Mutational analysis of a minibinder against a YbjN domain-containing protein

The target was a YbjN domain-containing protein from Candidatus Phosphoribacter hodrii.

Target sequence: MGFFNNAKLEPTPELAPLTKERIKATLEASSWSYHVDSDGDIGSGWDHGVIWFFTYGNQAEILQVRGIWDGKLSPDDLPQALDVVNEWNCDRLFPKVYARINDEGQLRVISEHTLDYEHGLTDEQLNLHVNTGIATSCQLWERLNEAFPEAAAAAAAE

Starting binder sequence: RYSLKEAKEKTHKIYAEQLLKALEEGDEEGIRSLIRQWAEFLYAVDGIDDEEEIYEIIEEQLKKYQ

Backbone model:
């Protein structure tokens, strides 16, 4: 009977390429509903915003969990929005947050949690990273609702 | 549509389950990585950066899901 490291006999989880099918499977495993639009983009609706799950890179190896806050601000709100965004970015490791004026003239606040899986990832890693991107987007939206209560109320009424 | 509370509860559960598995397997690198990621999550979501508070939350969650 040879010596074995019994506590470490379980295999290391395998790294596999990121795919949209794995993202959808992860959402299903978490019991989060989602939709796939005509471009193949995966989206999910939350109380105060929408979360998109994009893939980028030549091999679709980059995940971006993008949160779009429901609030629609005036360009006049830009100085206050930048203060809120800057404070978040100073106080948090992720996600990246920014405010920009869209083609409709609305100032919108966007969060992006972006991860590079050049060498693949385990299902456990994907599960954590997807859910972390979701939860942090939702927390940001609570901060934004507090900072812009009129915009939050207008969005809720829609 | 889903709430912040639901998202946070799911994420804590995932961290707890994975950390319990790593502890059971004796996966020292996995344990360190999961604790670091969970701490980063607590900072990102709740602004918590106090090490003692972080470990208290982690211990509470582990008890809940063991």
């Amino acid at each position: 009977m040879g010596f074995f490291n019994n506590a470490k006999l379980e295999p290391t989880p395998e790294l596999a390429p990121l795919t949209k099918e794995r993202i959808k499977a992860t959402l299903e495993a978490s019991s989060w509903s989602y939709h796939v639009d005509s471009d193949g983009d995966i989206g999910s609706g939350w109380d105060h915003g929408v979360i998109w799950f994009f893939t980028y890179g030549n091999q679709a190896e980059i995940l971006q969990v993008r949160g779009i806050w429901d609030g629609k601000l005036s360009p006049d709100d830009l100085p206050q929005a930048l203060d809120v965004v800057n404070e978040w970015n100073c106080d948090r490791l992720f996600p990246k947050v920014y405010a920009r004026i869209n083609d409709e003239g609305q100032l919108r606040v966007i969060s992006e949690h972006t991860l590079d899986y050049e060498h693949g990832l385990t299902d456990e890693q994907l599960n954590l990273h997807v859910n972390t991107g979701i939860a942090t987007s939702c927390q940001l939206w609570e901060r934004l609702n507090e900072a812009f209560p009129e915009a939050a109320a207008a969005a809720a009424a829609e | 549509r889903y709430s912040l509370k639901e998202a946070k509860e799911k994420t804590h559960k995932i961290y707890a389950e994975q950390l319990l598995k790593a502890l059971e397997e004796g996966d020292e690198e996995g344990i360190r990585s999961l604790i670091r990621q969970w701490a980063e999550f607590l900072y990102a979501v709740d602004g918590i950066d106090d090490e003692e508070e972080i470990y208290e939350i982690i211990e509470e969650q582990l008890k809940k899901y063991q």

All structures and outcomes described here were computed, and none was checked by experiment.

1. The first candidate carried A7F, K10Q and E40R, and its predicted affinity was higher than that of the starting binder. In helix 1, A7 had touched target W46 and A135, whereas F7 also reached W32, N131 and I134, plausibly filling a largely hydrophobic site. Q10 preserved the hydrogen bond to the target S30 backbone. In helix 2, position 40 exchanged target L93 and F94 for L128. The whole pose shifted, so no mutation could be credited alone. This candidate became the parent sequence, the basis for further mutation and comparison.

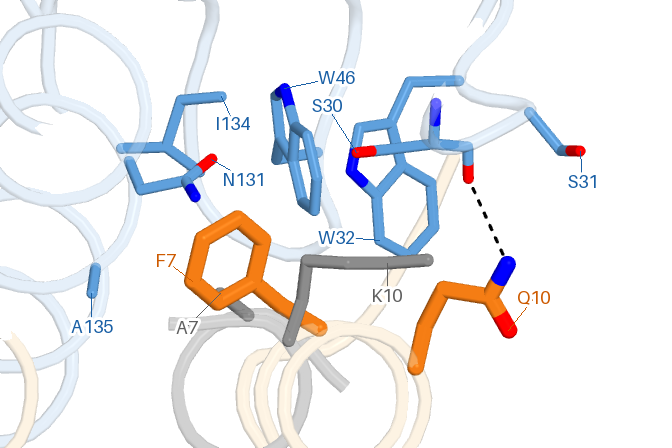
A7F and K10Q near target S30, W32, W46 and I134, with old side chains gray, new ones orange and target residues blue. Here and below, any dashes link polar atoms that lie close in one sampled model; the discussion ignores those that don't recur across predictions.

2. With F7A, Q10N and R40E, the candidate ranked far lower than the parent sequence. Alanine retained only target W46 from the broad site that phenylalanine had occupied. N10 still bonded to the target S30 backbone, and E40 merely grazed L128. Removal of the aromatic ring was the likeliest cause, and added packing by binder F41 and V45 did not make up the loss.

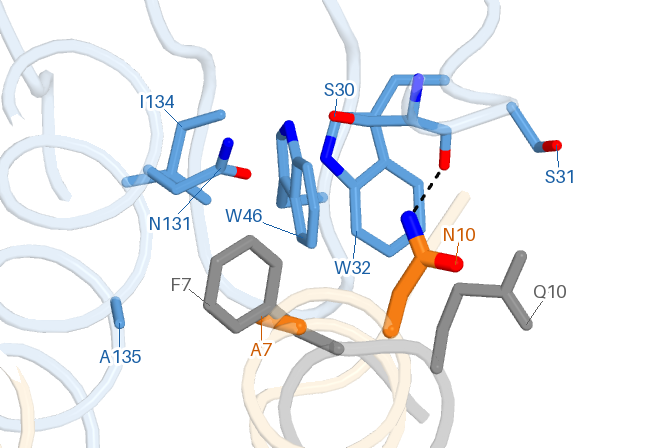
F7A and Q10N beside target S30, W32, W46 and I134.

3. The helix 2 mutations Q37E, F41Q and V45L were expected to reduce affinity. Q37 had hydrogen-bonded to target E124, while E37 placed a negative charge beside that carboxylate, a probable source of repulsion. Q41 added a hydrogen bond to target N131, but L45 lost the valine's packing against A135. Binder A44 and D46 also lost their contacts with target F94 and Q139, respectively.

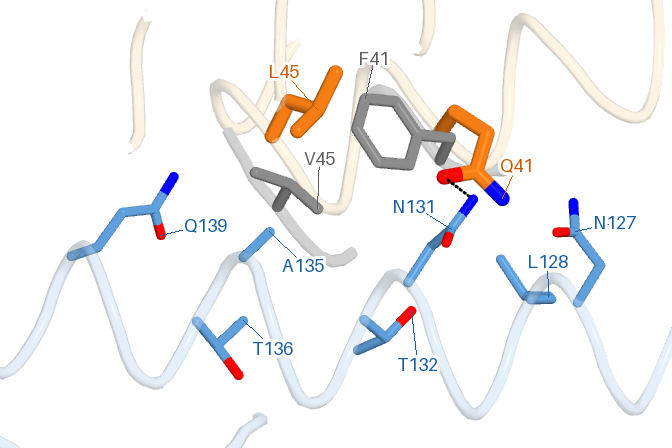
V45L and F41Q facing target N131, A135 and Q139.

4. A candidate combining R1F, I14A and Q37R scored far below the parent sequence, and no reliable binding arrangement emerged. In the parent's N-terminal loop, R1 had lain along target G45, W46 and D47, bonded to the backbone and formed a salt bridge with D70. Phenylalanine could supply neither the charge nor side-chain hydrogen bonds. I14 had rested on target S30 and Q37 had bonded to E124, so several separate contacts were at stake.

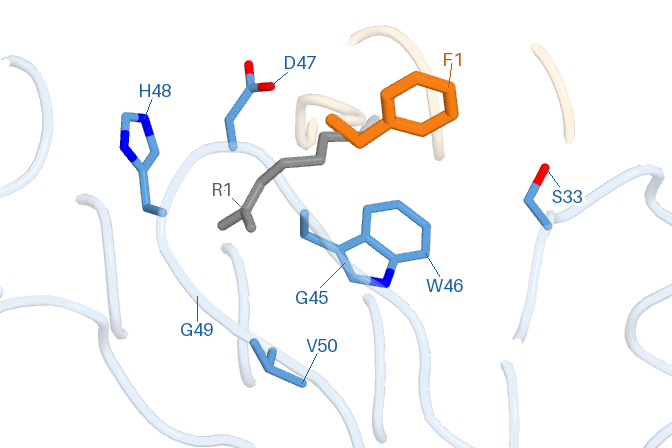
R1F alongside target G45, W46, D47 and G49.

5. Together, R1H, Q37K and A44N were predicted to be harmless, ranking about level with the parent sequence, which was retained. H1 kept contact with target G45 and W46 but gave up the backbone bonds and the D70 salt bridge. K37 touched target E124 without the former hydrogen bond. New bonds, from N44 to target T132 and from binder Y15 to N127 and N131, may have compensated. The polar contacts of R1 were evidently dispensable in this setting.

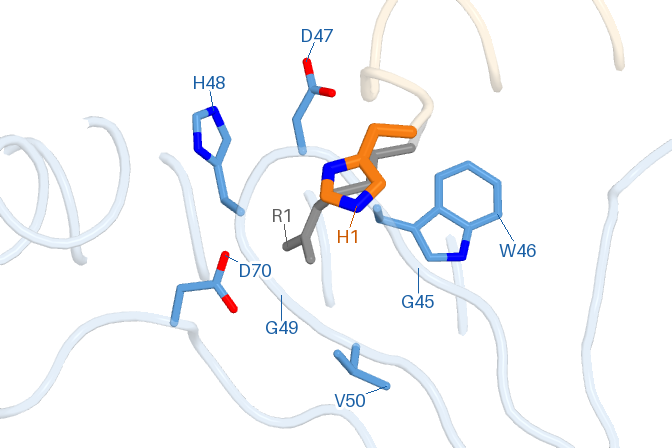
R1H near target G45, W46, D47 and D70.

6. Predicted affinity was far lower for L4N, I14T and V45N, and the binder could not be placed with confidence. L4 had lain against target A135, C138 and Q139, I14 against S30, and V45 against A135. Each mutation replaced an aliphatic side chain with a polar one. Such groups are costly to bury without a bonding partner, which may explain the result.

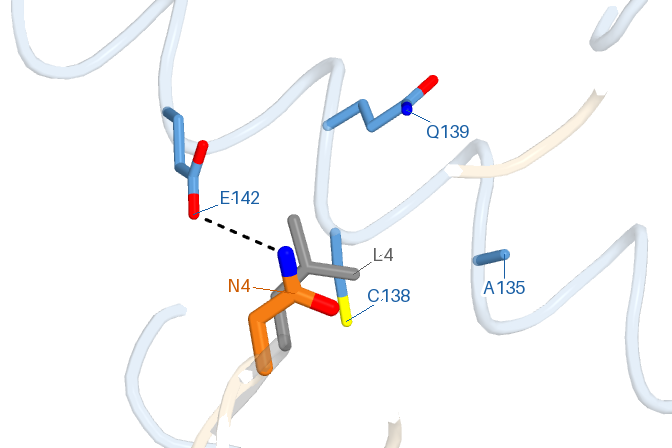
L4N beside target A135, C138, Q139 and E142.

7. The candidate bearing Y2F, S3T and R40W ranked far lower. In the N-terminal loop, F2 still sat against target W32 and W46, but without the tyrosine hydroxyl it lost the hydrogen bonds to the side chain and backbone of target S33. T3 gained packing on target D47 and W40 on F94, while binder R1 and F41 lost contact with D47 and N131, respectively. The result suggested that the hydroxyl mattered as well as the ring.

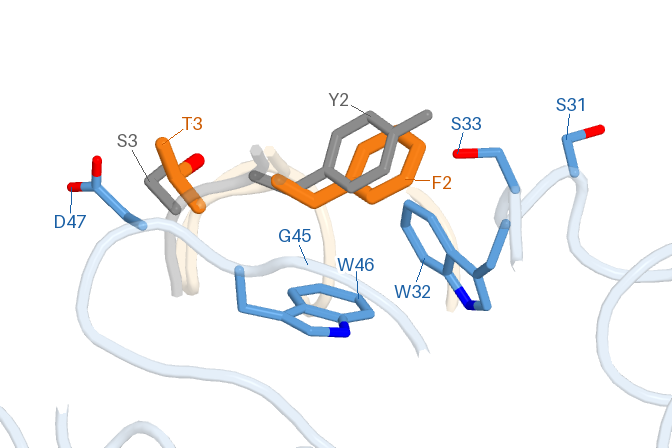
Y2F and S3T near target W32, S33, W46 and D47.

8. R1K, L4F and Q10A were expected to reduce affinity greatly. Although still positive, K1 did not reproduce the arginine's backbone bonds or its salt bridge with target D70. F4 kept the leucine's partners and added target E142, and A10 lost the bond to the S30 backbone. Since H1 had shed the same polar contacts in a tolerated candidate, the bulkier residue at position 4 or the missing bond at position 10 may have contributed more.

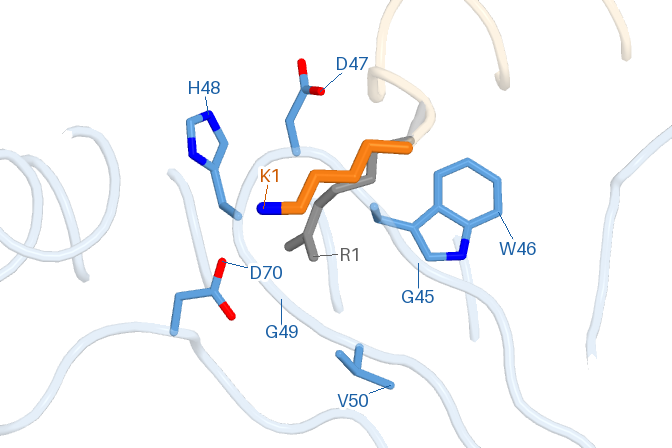
R1K facing target G45, W46, D47 and D70.

9. The combination of Y2L, E6I and F7I scored far below the parent sequence and yielded no dependable model of the complex. E6 had only brushed target W32, but Y2 and F7 had both packed against W32 and W46. Aliphatic replacements preserved hydrophobicity while removing the flat rings and the hydroxyl that bonded to target S33. Hydrophobicity alone therefore appeared insufficient around these tryptophans.

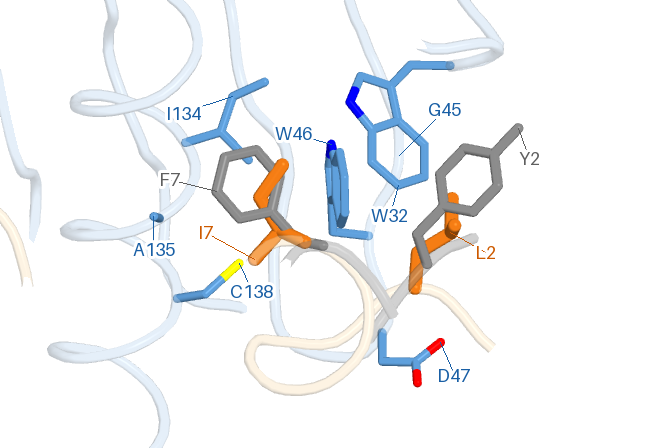
Y2L and F7I beside target W32, W46 and I134.

10. E6D, K8Y and Q61N were expected to enhance affinity greatly. In helix 1, K8 had scarcely reached target Q139, whereas Y8 hydrogen-bonded to its amide. D6 remained marginal to target W32, and position 61 in helix 3 made no persistent target contact in either form. Binder L4 gained packing on target E142, and Q10 on S30. The tyrosine offered the clearest explanation, although it was not tested alone. This candidate became the new parent sequence.

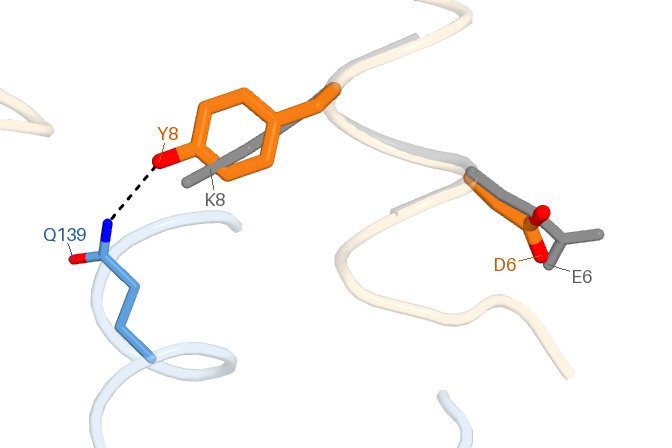
K8Y and E6D, drawn with target Q139.

11. Against this new parent, Y2R, R40Y and F41R ranked far lower. R2 kept the packing on target W32 and W46 and the main-chain bond to D47, but lost the bonds to target S33. Y40 only skimmed target F94, and R41 exchanged packing on N131 for contact with L128 and a bond to N127. Binder S33 also lost its bond to target E124, and V45 moved from A135 to T132, so disturbance of helix 2 may have added to the cost.

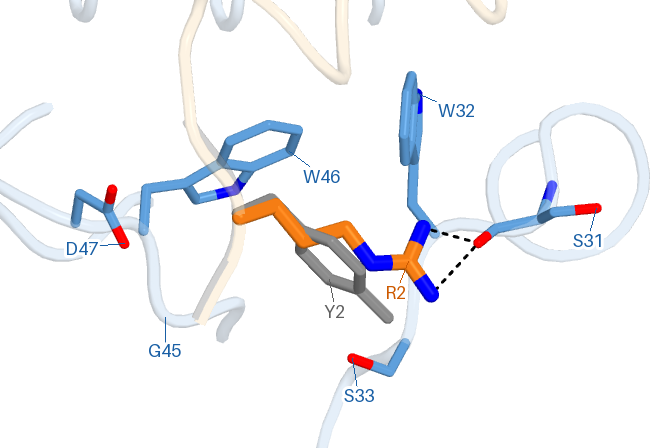
Y2R near target W32, S33, W46 and D47.

12. With Y2H, S3W and F7Y, predicted affinity was far lower and the binder's placement was uncertain. Histidine shortened the residue that had reached target S33, tryptophan added bulk where serine had lightly touched W46 and D47, and tyrosine introduced a hydroxyl into the site lined by W32, W46 and I134. Aromatic character at positions 2 and 7 was thus not enough in this combination, though the responsible mutation could not be identified.

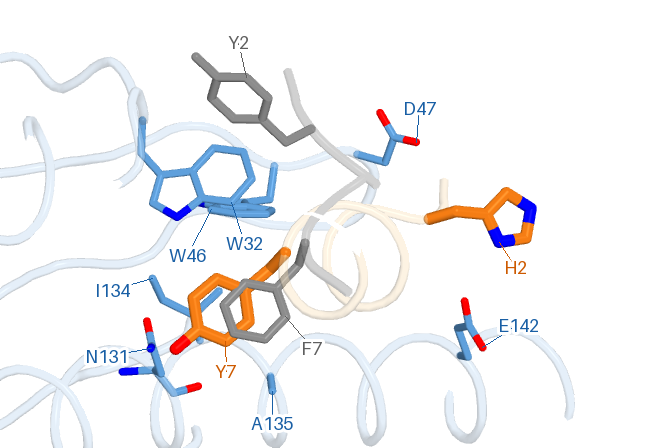
F7Y and Y2H, overlaid on the parent's pose, with target W32, W46, D47 and I134.

13. R1F, Y2E and Q10E were predicted to be very harmful. F1 retained packing along target G45, W46 and D47 but lost the W46 backbone bond and the D70 salt bridge. E2 no longer bonded to target S33, nor E10 to the S30 backbone, and binder Q37 lost its bond to E124. A charged glutamate cannot donate a hydrogen bond as tyrosine and glutamine can, and the added negative charge probably suited this acidic target poorly.

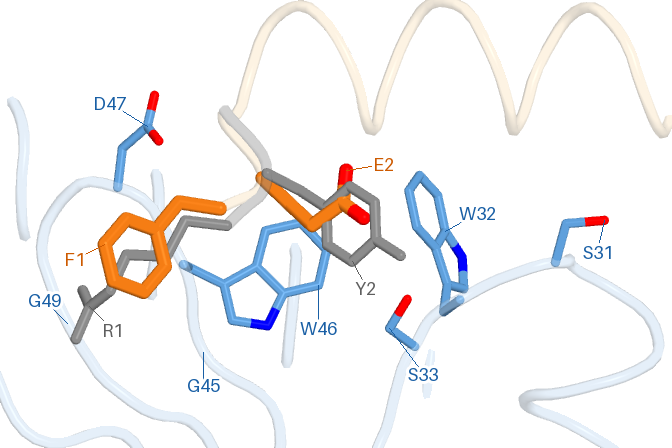
Y2E and R1F beside target W32, S33, W46 and D47.

14. The candidate containing F7Y, Q37L and A44E scored far below the parent sequence. Y7 kept the phenylalanine's packing and added hydrogen bonds to target N131, while E44 bonded to T132. L37 traded the bond to target E124 for packing on N127 and L128, and binder S33 also let go of E124. These mixed changes did not readily explain so large a drop. Burial of the new hydroxyl or carboxylate may have cost more than their bonds returned.

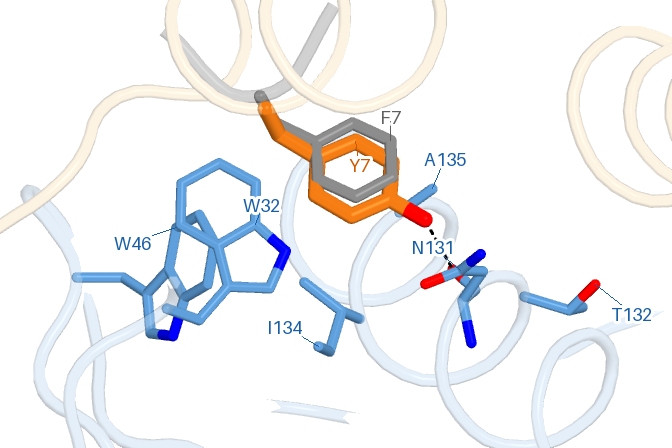
F7Y among target W32, W46, N131 and I134.

15. Y2G, Y15R and Q37R ranked lower, though less severely than the earlier candidates mutated at position 2. Glycine allowed main-chain bonds to target G45 and D47 but lost the packing on W32 and W46 and the bonds to target S33. R15 had no lasting contact where tyrosine had grazed target N127. R37 formed salt bridges with target E10 and E124, and this charge pairing may have softened the loss.

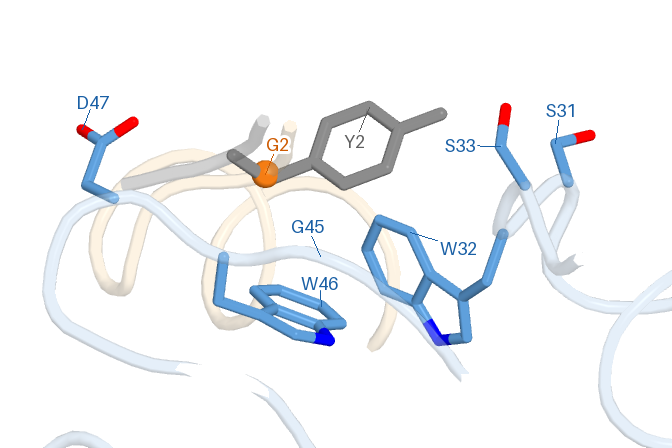
Y2G near target W32, S33, G45, W46 and D47.

16. L4E, T11Y and I14K were expected to reduce affinity sharply. E4 still touched target C138 and Q139 but brought a carboxylate close to E142, against which leucine had packed. Y11 made firmer contact with target N131 than threonine had, while K14 replaced packing on S30 with glancing contacts to A29, S30 and N127. Repulsion at position 4 and looser packing at position 14 were both plausible causes.

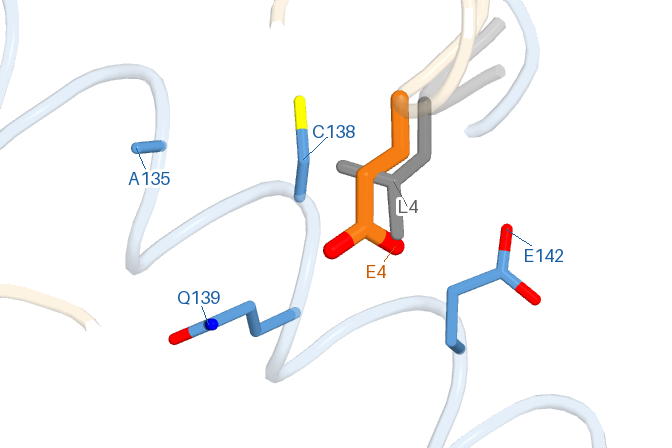
L4E facing target C138, Q139 and E142.

17. Predicted affinity was far lower with S3N, L4Y and Y43G. N3 packed against target D47, and Y4 gained contact with A135 and a bond to Q139 while leaving E142. Meanwhile, binder Y8 lost its own bond to Q139, perhaps through competition, and R1 lost its polar contacts with target W46 and D70. G43 removed the packing on target L93 and, as a poor helix former, may also have destabilized helix 2.

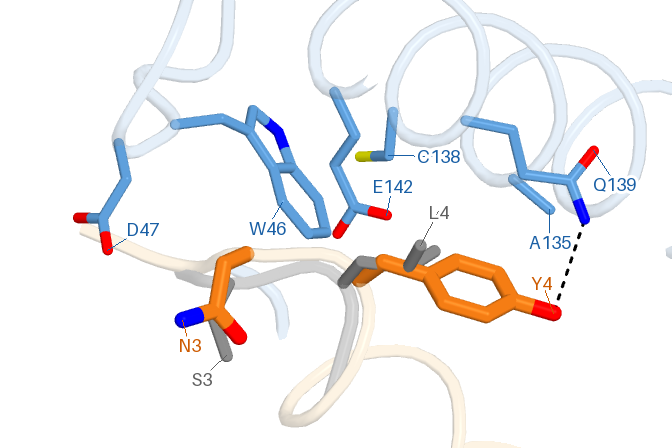
L4Y and S3N with target D47, A135, Q139 and E142.

18. The candidate with Y2W, S3R and F7I ranked far lower than the parent sequence. W2 lay against target W32 and W46 but made no bond to target S33. I7 touched the same residues as phenylalanine, though its branched shape may have fitted them less closely. R3 formed a salt bridge with target D47, while binder R1 lost its bridge to D70, and binder S33 and Q37 lost their bonds to E124. The new charge pair apparently could not offset these changes.

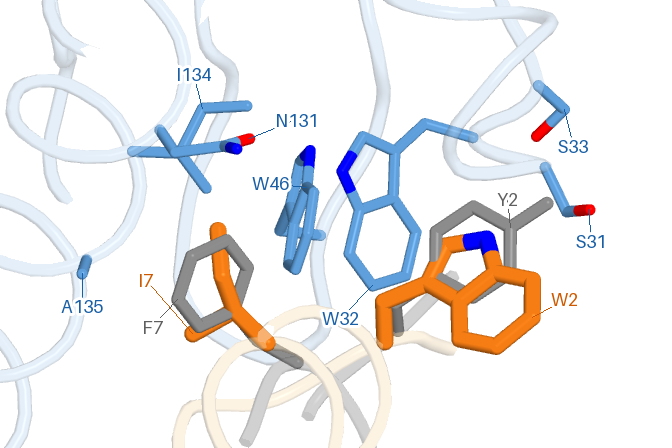
Y2W and F7I beside target W32, S33, W46 and I134.

The best design overall was candidate 10, which carried A7F, K10Q and E40R together with E6D, K8Y and Q61N. It ranked far higher than the starting binder, and its interface was predicted with confidence.

Final binder sequence: RYSLKDFYEQTHKIYAEQLLKALEEGDEEGIRSLIRQWARFLYAVDGIDDEEEIYEIIEENLKKYQ

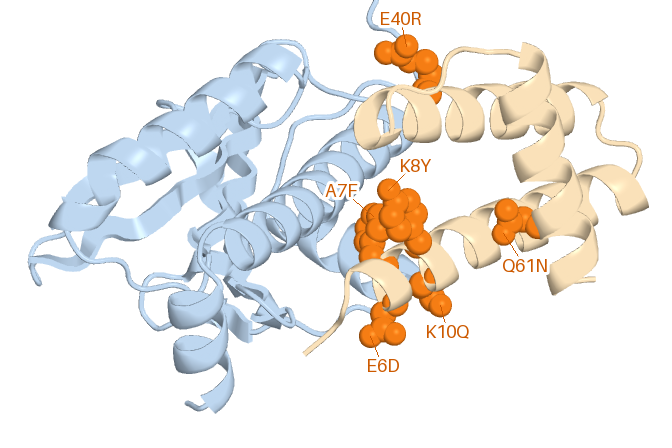
The final complex, with the target pale blue, the binder pale orange and side chains that differ from the start as orange spheres.

Because mutations were always tested in groups, the preferences at individual positions remained inferences. The predictions most consistently favored two aromatic binder residues against target W32 and W46: tyrosine at position 2, bonding to target S33, and phenylalanine at position 7, extending to N131, I134 and A135. Every candidate that replaced either ranked lower, even when the replacement was aromatic. They also favored leucine at position 4 against target C138, Q139 and E142, tyrosine at position 8 bonding to Q139, and glutamine at position 10 bonding to the S30 backbone.

Around this core, the predictions favored nonpolar packing by binder I14 on target S30, F41 on N131, Y43 on L93 and V45 on A135. Target E124 was best met by hydrogen-bond donors or positive side chains, supplied by binder S33, R36 and Q37. Binder R1 paired with target D70, although histidine was tolerated there in one combination. The changes to avoid, by these predictions, were acidic residues facing target E124 or E142, polar or bulky replacements for binder L4, and new contacts gained at the expense of the fit around the target's two tryptophans.